# A minibinder against a Nitrospinota single-stranded DNA-binding protein

A binder at this site had to accommodate two kinds of surface: β-strands on which greasy and charged side chains lay side by side, and a C-terminal tail that mixed acidic residues with hydrophobic ones. The target was the single-stranded DNA-binding protein of a Nitrospinota bacterium, and the binder was a helical protein of 83 residues. All structures and binding effects were computed and would need confirming by experiment.

Target sequence: MAQMNSVYLRGNMTRDPEKRFLPSGNSVVSFGFAVNRRYRSGDEWKEDTCFVDVVVYGRQGDWVMEQTSKGSPLVVEGRLSYRAWEAQDGSRRSKHEVVANNVHFLSTRAEMTGGGGARSTESYTPPAQDSPMTDDDIPF

Starting binder: GPSPKERAEGYRIFLNALDAVLEDLVYFDDNRDELSAEELAALIEKFRAAGKLMLAYAKRYPDDKGARALVIFAYRKYKRMQQ

This is the structural model for those sequences.
Amino acid sequence: MAQMNSVYLRGNMTRDPEKRFLPSGNSVVSFGFAVNRRYRSGDEWKEDTCFVDVVVYGRQGDWVMEQTSKGSPLVVEGRLSYRAWEAQDGSRRSKHEVVANNVHFLSTRAEMTGGGGARSTESYTPPAQDSPMTDDDIPF
Amino acid sequence: GPSPKERAEGYRIFLNALDAVLEDLVYFDDNRDELSAEELAALIEKFRAAGKLMLAYAKRYPDDKGARALVIFAYRKYKRMQQ
Repeated sequence: MAQMNSVYLRGNMTRDPEKRFLPSGNSVVSFGFAVNRRYRSGDEWKEDTCFVDVVVYGRQGDWVMEQTSKGSPLVVEGRLSYRAWEAQDGSRRSKHEVVANNVHFLSTRAEMTGGGGARSTESYTPPAQDSPMTDDDIPF
Repeated sequence: GPSPKERAEGYRIFLNALDAVLEDLVYFDDNRDELSAEELAALIEKFRAAGKLMLAYAKRYPDDKGARALVIFAYRKYKRMQQ
């Protein structure tokens, strides 16, 4: 029986994305990701930051390599993944990471102040969905 | 044209609506098999309202291609919630 595992994050990349190839020949793109929150503790506002690695497979990973860098603001939709392995020194290692189903690019502050980025910020979306939407025809 | 302060305020409203959409998606994903018809209808309407705020920003600032992509993302999720 399949279980529920869904993660949505809005944050910023902590480093430039890196591409690598798996033994299968398939590519994977990875980057660090920081998600800030503010919360109230007594009469004070406090902040903390969640750091997590994100991995993106396939063509969407290629978009990430082309369109993003350290500091890029993103929305990540995916699942939480656990990996464990044995390091060369014999020690057991593990980490959690987010495997992205979709990555969405947000405008940077430079773009908001009229710096004029020419690059597309569209997210990768599978073509299995219904008819294409036009700019003015999104009927909520 | 619109002042930088006016555009920044519009973007803040867009980001708040986006966060509301993402929270609703987590809630839907976590509870979809347990929601009553009444609860689901209320969630869909809440989602729709936030999506319309996102759309208003994207129509006002069509040069923000990222915002438009996120409106399309939200709309596709909205359609799925109605299935």

Every change was made in the binder. Each mutant was built on and compared with the reference, the best design up to that point, beginning with the starting binder.

## The target's N-terminal edge

With aspartate 29 changed to serine, the binder was predicted to perform like the reference. Asp29, in helix 1, had rested against target Met4 and hydrogen-bonded to target Ser6. The shorter serine only grazed Met4, suggesting that the hydrogen bond contributed little.

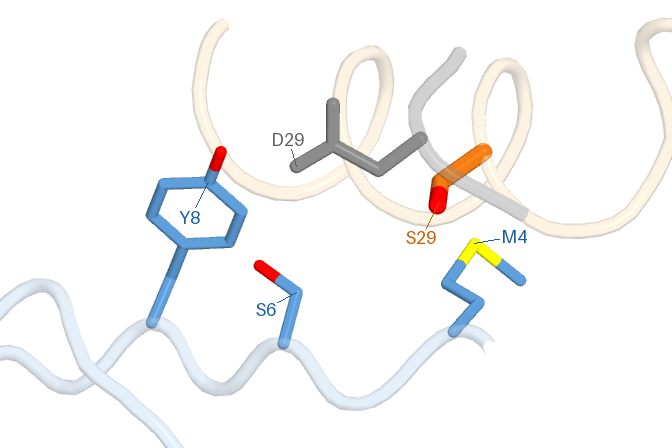
Aspartate 29 to serine beside target Met4, Ser6 and Tyr8, with the old side chain gray, the new one orange and target residues blue. Here and below, any dashes link polar atoms that lie close in one sampled model; the description keeps to bonds found in a majority of the models.

Changing aspartate 29 to glutamate gave predicted binding likely on par with the reference. The longer acid left target Met4, kept the bond to Ser6, and both packed against and hydrogen-bonded to Tyr8. Binder Lys59 also met target Asp135. These contacts brought no evident advantage, and Asp29 stayed.

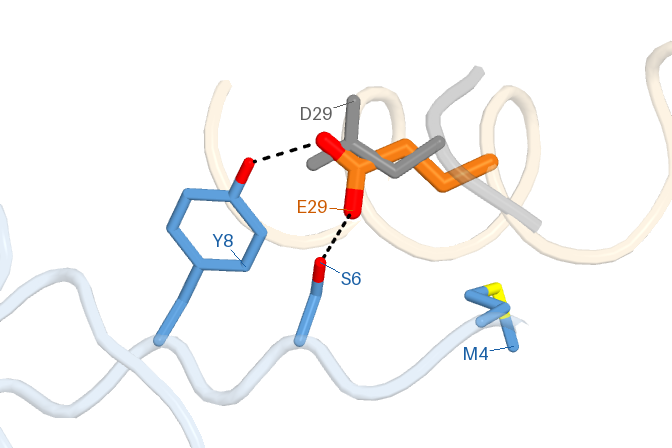
Aspartate 29 to glutamate, with target Met4, Ser6 and Tyr8.

## The strand face and the tail

Leucine 15 to tyrosine, together with tyrosine 78 to valine, was predicted to be a large loss. Leu15 in helix 1 had packed against target Arg10 and Leu106, and Tyr78 in helix 3 against target Phe140. The mutant could not be placed reliably. Crowding at 15 or loss of the ring at 78 could have been responsible.

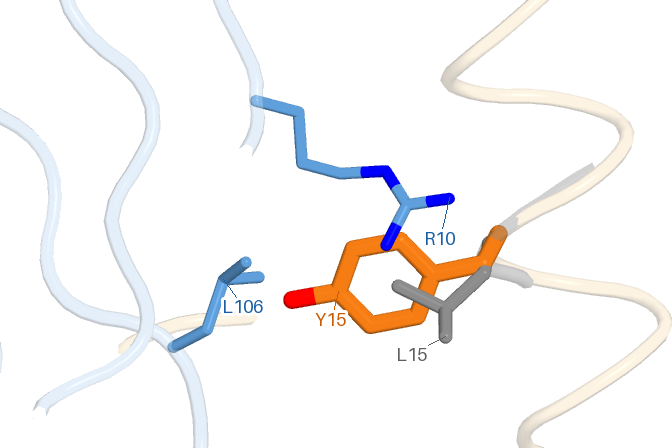
Leucine 15 to tyrosine, superposed on the earlier pose, with target Arg10 and Leu106.

The tyrosine 75 to histidine mutant was expected to bind about as well as the reference. The smaller ring still lay against Ile138, Pro139 and Phe140 of the target's tail and added a hydrogen bond to the Pro139 backbone, while binder Ala74 reached Phe140. Either ring apparently served, and tyrosine was retained.

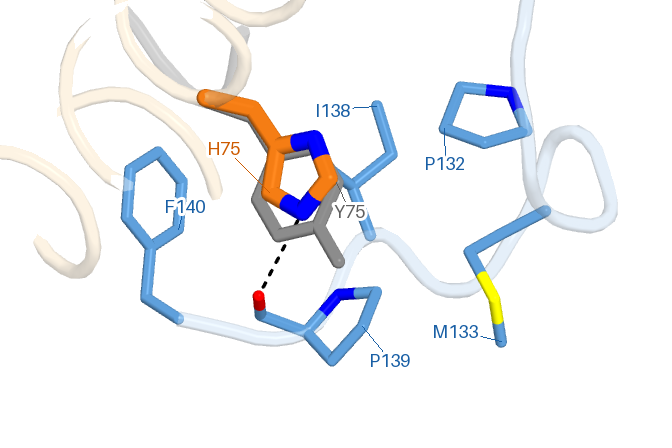
Tyrosine 75 to histidine among target Pro132, Met133, Ile138, Pro139 and Phe140.

When aspartate 64 became isoleucine and phenylalanine 73 became glutamate, predicted affinity fell steeply. Asp64, in a binder loop, had hydrogen-bonded to target Ser107, which an isoleucine side chain cannot do. Phe73 had packed against target His104, and an acid there might also be repelled by target Glu77. No dependable complex emerged, and the two effects could not be separated.

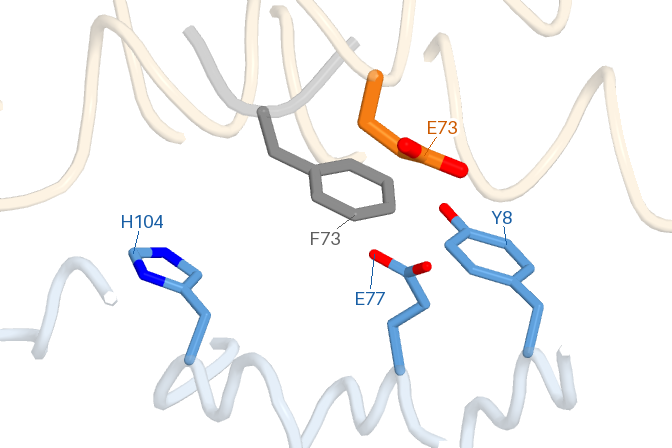
Phenylalanine 73 to glutamate near target Tyr8, Glu77 and His104.

## Around target Tyr8 and Glu77

With valine 26 changed to threonine, the binder was predicted to outperform the reference. Val26 had packed against target Tyr8, whereas threonine, similar in shape but carrying a hydroxyl, scarcely reached it. Binder Arg7 also lost touch with target Met112. The contacts did not explain the gain, but Thr26 entered the reference.

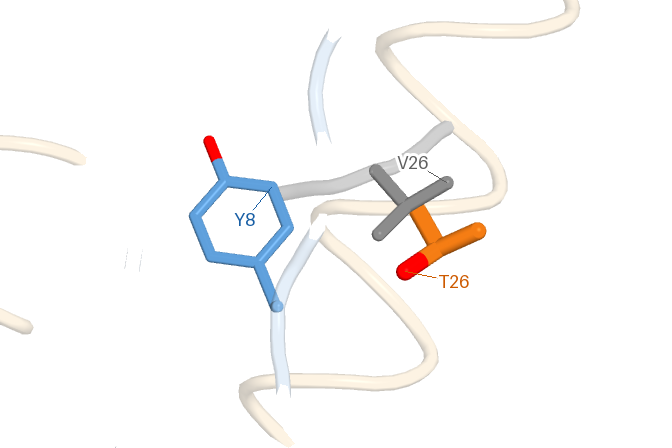
Valine 26 to threonine beside target Tyr8.

Changing lysine 77 to isoleucine made predicted binding far looser. The binder's Lys77, in helix 3, had formed a salt bridge with the target's Glu77, and without it the binding mode became uncertain. A hydrocarbon side chain would leave that carboxylate without its partner, a plausible reason for the loss.

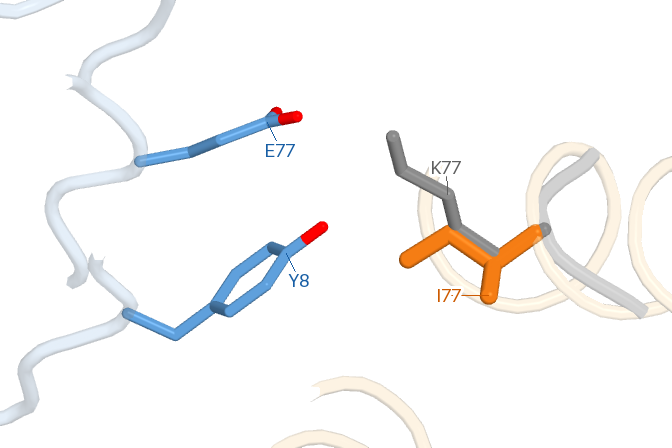
Lysine 77 to isoleucine, superposed on the earlier pose, with target Tyr8 and Glu77.

## The segment around target Leu106

Glycine 66 to asparagine was predicted to be a gain. Glycine, near the start of helix 3, had only brushed target Phe105, while asparagine packed against Phe105 and Leu106. Filling this space probably outweighed the packing lost between binder Tyr11 and target Ser107, and between binder Leu15 and target Leu106. Asn66 was carried forward with Thr26.

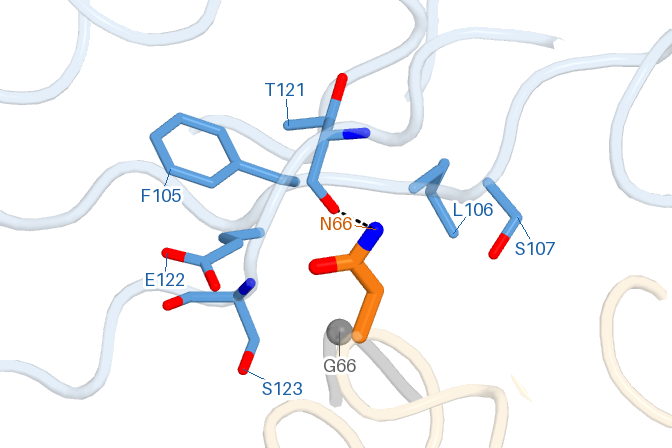
Glycine 66 to asparagine, with target Phe105, Leu106, Ser107, Thr121, Glu122 and Ser123.

The mutant combining tyrosine 11 to leucine with asparagine 66 to aspartate was expected to bind much worse. Tyr11 in helix 1 had lain against target Met112, and Asn66 against target Phe105 and Leu106. The mutant had no trustworthy placement. Removing the ring or putting a charge beside hydrophobic residues could each have been costly.

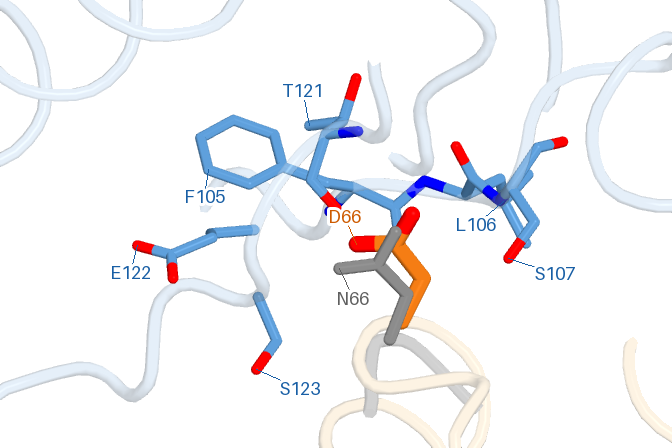
Asparagine 66 to aspartate, superposed on the earlier pose, with target Phe105, Leu106, Ser107, Thr121, Glu122 and Ser123.

## Helix 1 and the tail-facing residues

For leucine 22 to isoleucine, predicted affinity decreased relative to the reference. Both isomers packed against target Tyr8 and Val75, so the contacts offered no explanation. Isoleucine branches closer to the backbone and may have fitted the space, or the helix, less comfortably.

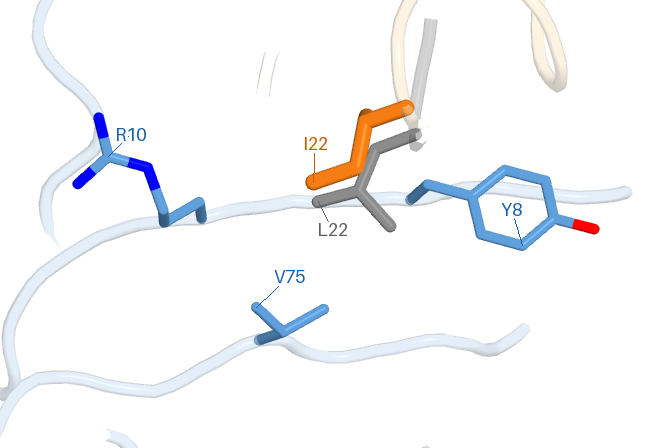
Leucine 22 to isoleucine, with target Tyr8, Arg10 and Val75.

With leucine 25 and arginine 68 both changed to lysine, the binder was predicted to fall far short of the reference. Leu25 had covered target Tyr8, and Arg68 in helix 3 had formed a salt bridge with target Asp135. No convincing complex was obtained. Lysine introduced a charge at 25 and offered fewer hydrogen-bond donors at 68, but neither change was tested alone.

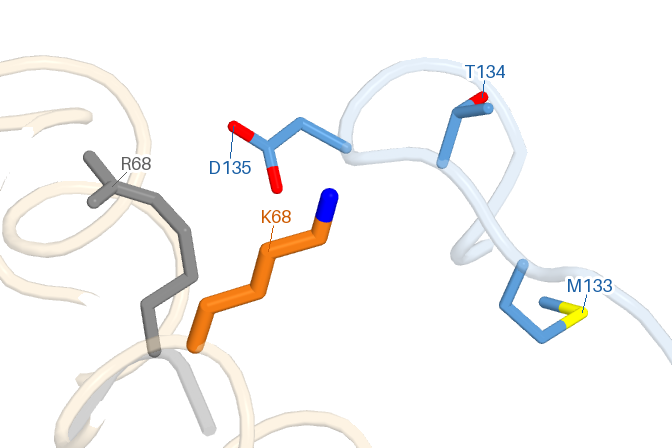
Arginine 68 to lysine beside target Met133, Thr134 and Asp135.

Changing leucine 15 to lysine left predicted binding much weaker. Leu15 had packed against target Arg10, and the mutant lacked a well-defined position on the target. Lysine would bring like charges together. Neither mutant at this position fared well, consistent with a preference for a moderately sized nonpolar residue.

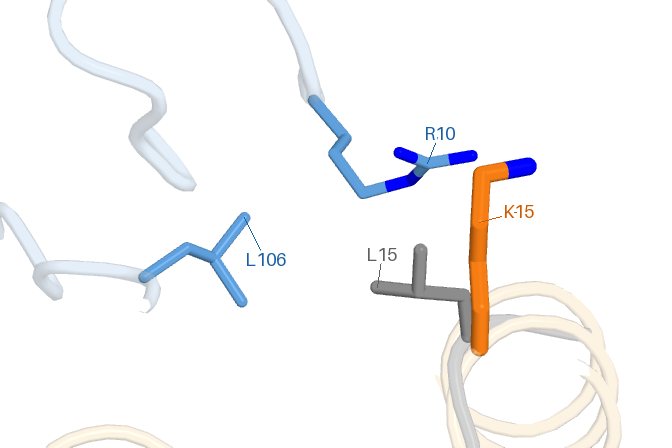
Leucine 15 to lysine, superposed on the earlier pose, with target Arg10 and Leu106.

Aspartate 30 to phenylalanine, paired with alanine 69 to asparagine, was a predicted gain. Phe30 packed against target Met4, which the aspartate had hardly reached. Ala69 had skimmed target Ser123 and Thr125, while Asn69 made no persistent contact. Binder Arg76 gained a salt bridge to target Asp130, and binder Val71 left target Phe140. The ring against methionine was a plausible contributor, though credit could not be assigned. Both changes joined the reference.

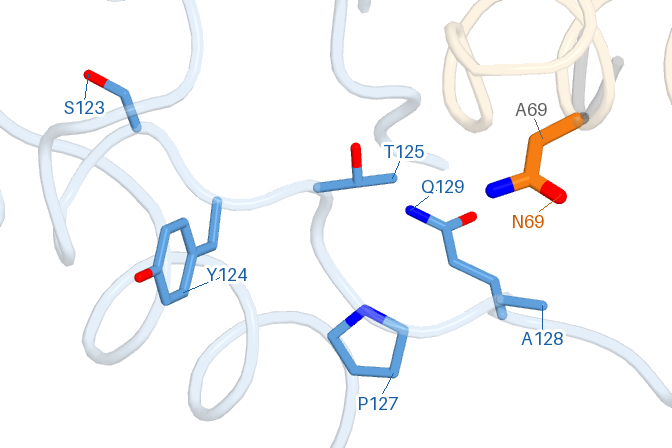
Alanine 69 to asparagine near target Ser123, Tyr124, Thr125, Pro127, Ala128 and Gln129.

## From the strands to target Phe140 and Met4

The leucine 70 to isoleucine mutant was expected to bind much as the reference did. Isoleucine, in helix 3, kept target His104 and Leu106 but lost Val75. Binder Val71 regained target Phe140, and the salt bridge from binder Arg76 disappeared. The position seemed to tolerate either isomer, and leucine stayed.

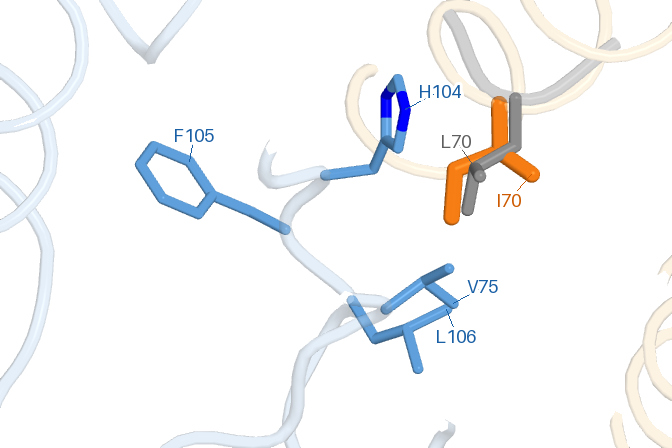
Leucine 70 to isoleucine, with target Val75, His104, Phe105 and Leu106.

When leucine 25 became threonine and leucine 55 became phenylalanine, predicted affinity dropped sharply. Thr25 still met target Tyr8. In helix 2, Leu55 had packed against target Asp135, Ile138 and Phe140, whereas Phe55 retained only Ile138. Binder Ile72 picked up target Gln129. The bulkier ring may have disturbed the tail, although both mutants lacking Leu25 fared badly, so that loss may also have mattered.

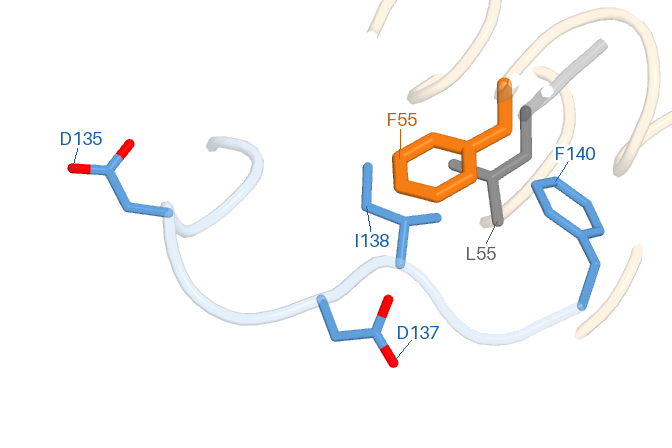
Leucine 55 to phenylalanine, with target Asp135, Asp137, Ile138 and Phe140.

With tyrosine 78 changed to tryptophan, the binder was predicted to perform like the reference. Both rings packed against target Phe140, which binder Val71 also touched in the mutant. The extra aromatic surface apparently added little, and the change was not kept.

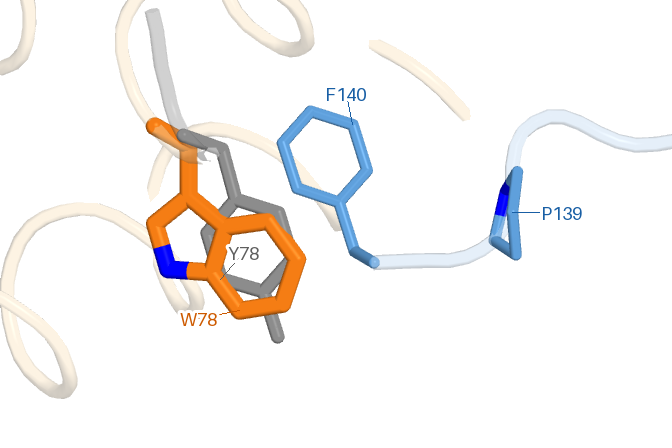
Tyrosine 78 to tryptophan beside target Pro139 and Phe140.

Changing aspartate 29 to asparagine left predicted binding level with the reference. Asp29 had by then packed against target Met4 and hydrogen-bonded to Ser6 and Tyr8, all of which the amide touched only lightly. Binder Leu70 also lost target Val75. As with serine and glutamate, these edge contacts seemed to matter little, and aspartate remained.

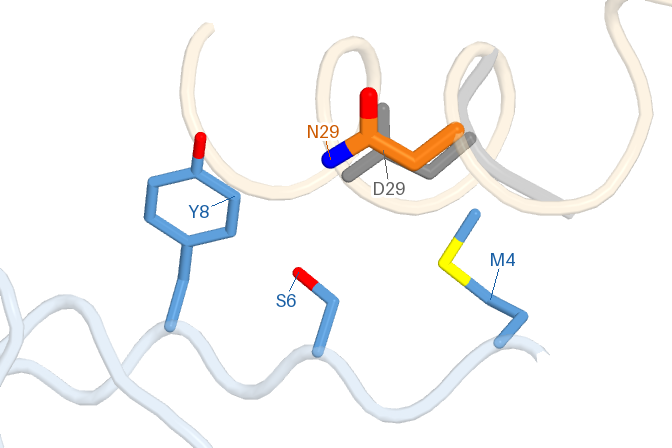
Aspartate 29 to asparagine, with target Met4, Ser6 and Tyr8.

## The whole interface

The best design carried Thr26, Phe30, Asn66 and Asn69. It was predicted to bind far better than the starting binder, with a confidently modelled interface.

Final binder: GPSPKERAEGYRIFLNALDAVLEDLTYFDFNRDELSAEELAALIEKFRAAGKLMLAYAKRYPDDKNARNLVIFAYRKYKRMQQ

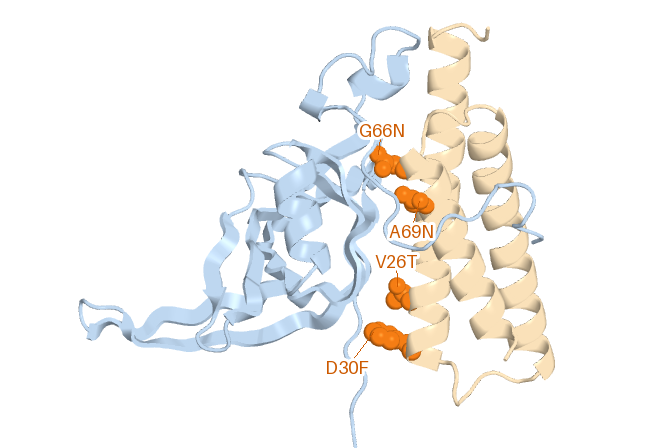
The final complex, with the target pale blue, the binder pale orange and the side chains that differ from the start as orange spheres.

On the target's strands, the predictions favored leucine at binder position 15 against Arg10 and Leu106, leucine at 22 against Tyr8 and Val75, and a positive charge at 77 facing Glu77. They also favored asparagine over glycine at 66, where the final model showed packing on target Phe105 and Leu106 and a hydrogen bond to Ser107. Threonine was preferred at 26 for unclear reasons, and Phe30 and Asn69 were supported only as a pair.

In the models, the target's tail rested on binder Leu55 and on rings at 75 and 78. Histidine at 75 and tryptophan at 78 were tolerated, as were isoleucine at 70 and each polar residue tried at 29. Binder Asp19 paired with target Arg10 but was never varied.

The predictions argued against lysine at 15, isoleucine at 22 and isoleucine at 77. They also favored keeping binder Tyr11, Leu25, Leu55, Asp64, Arg68 and Phe73, though less directly, because these were replaced only in double mutants.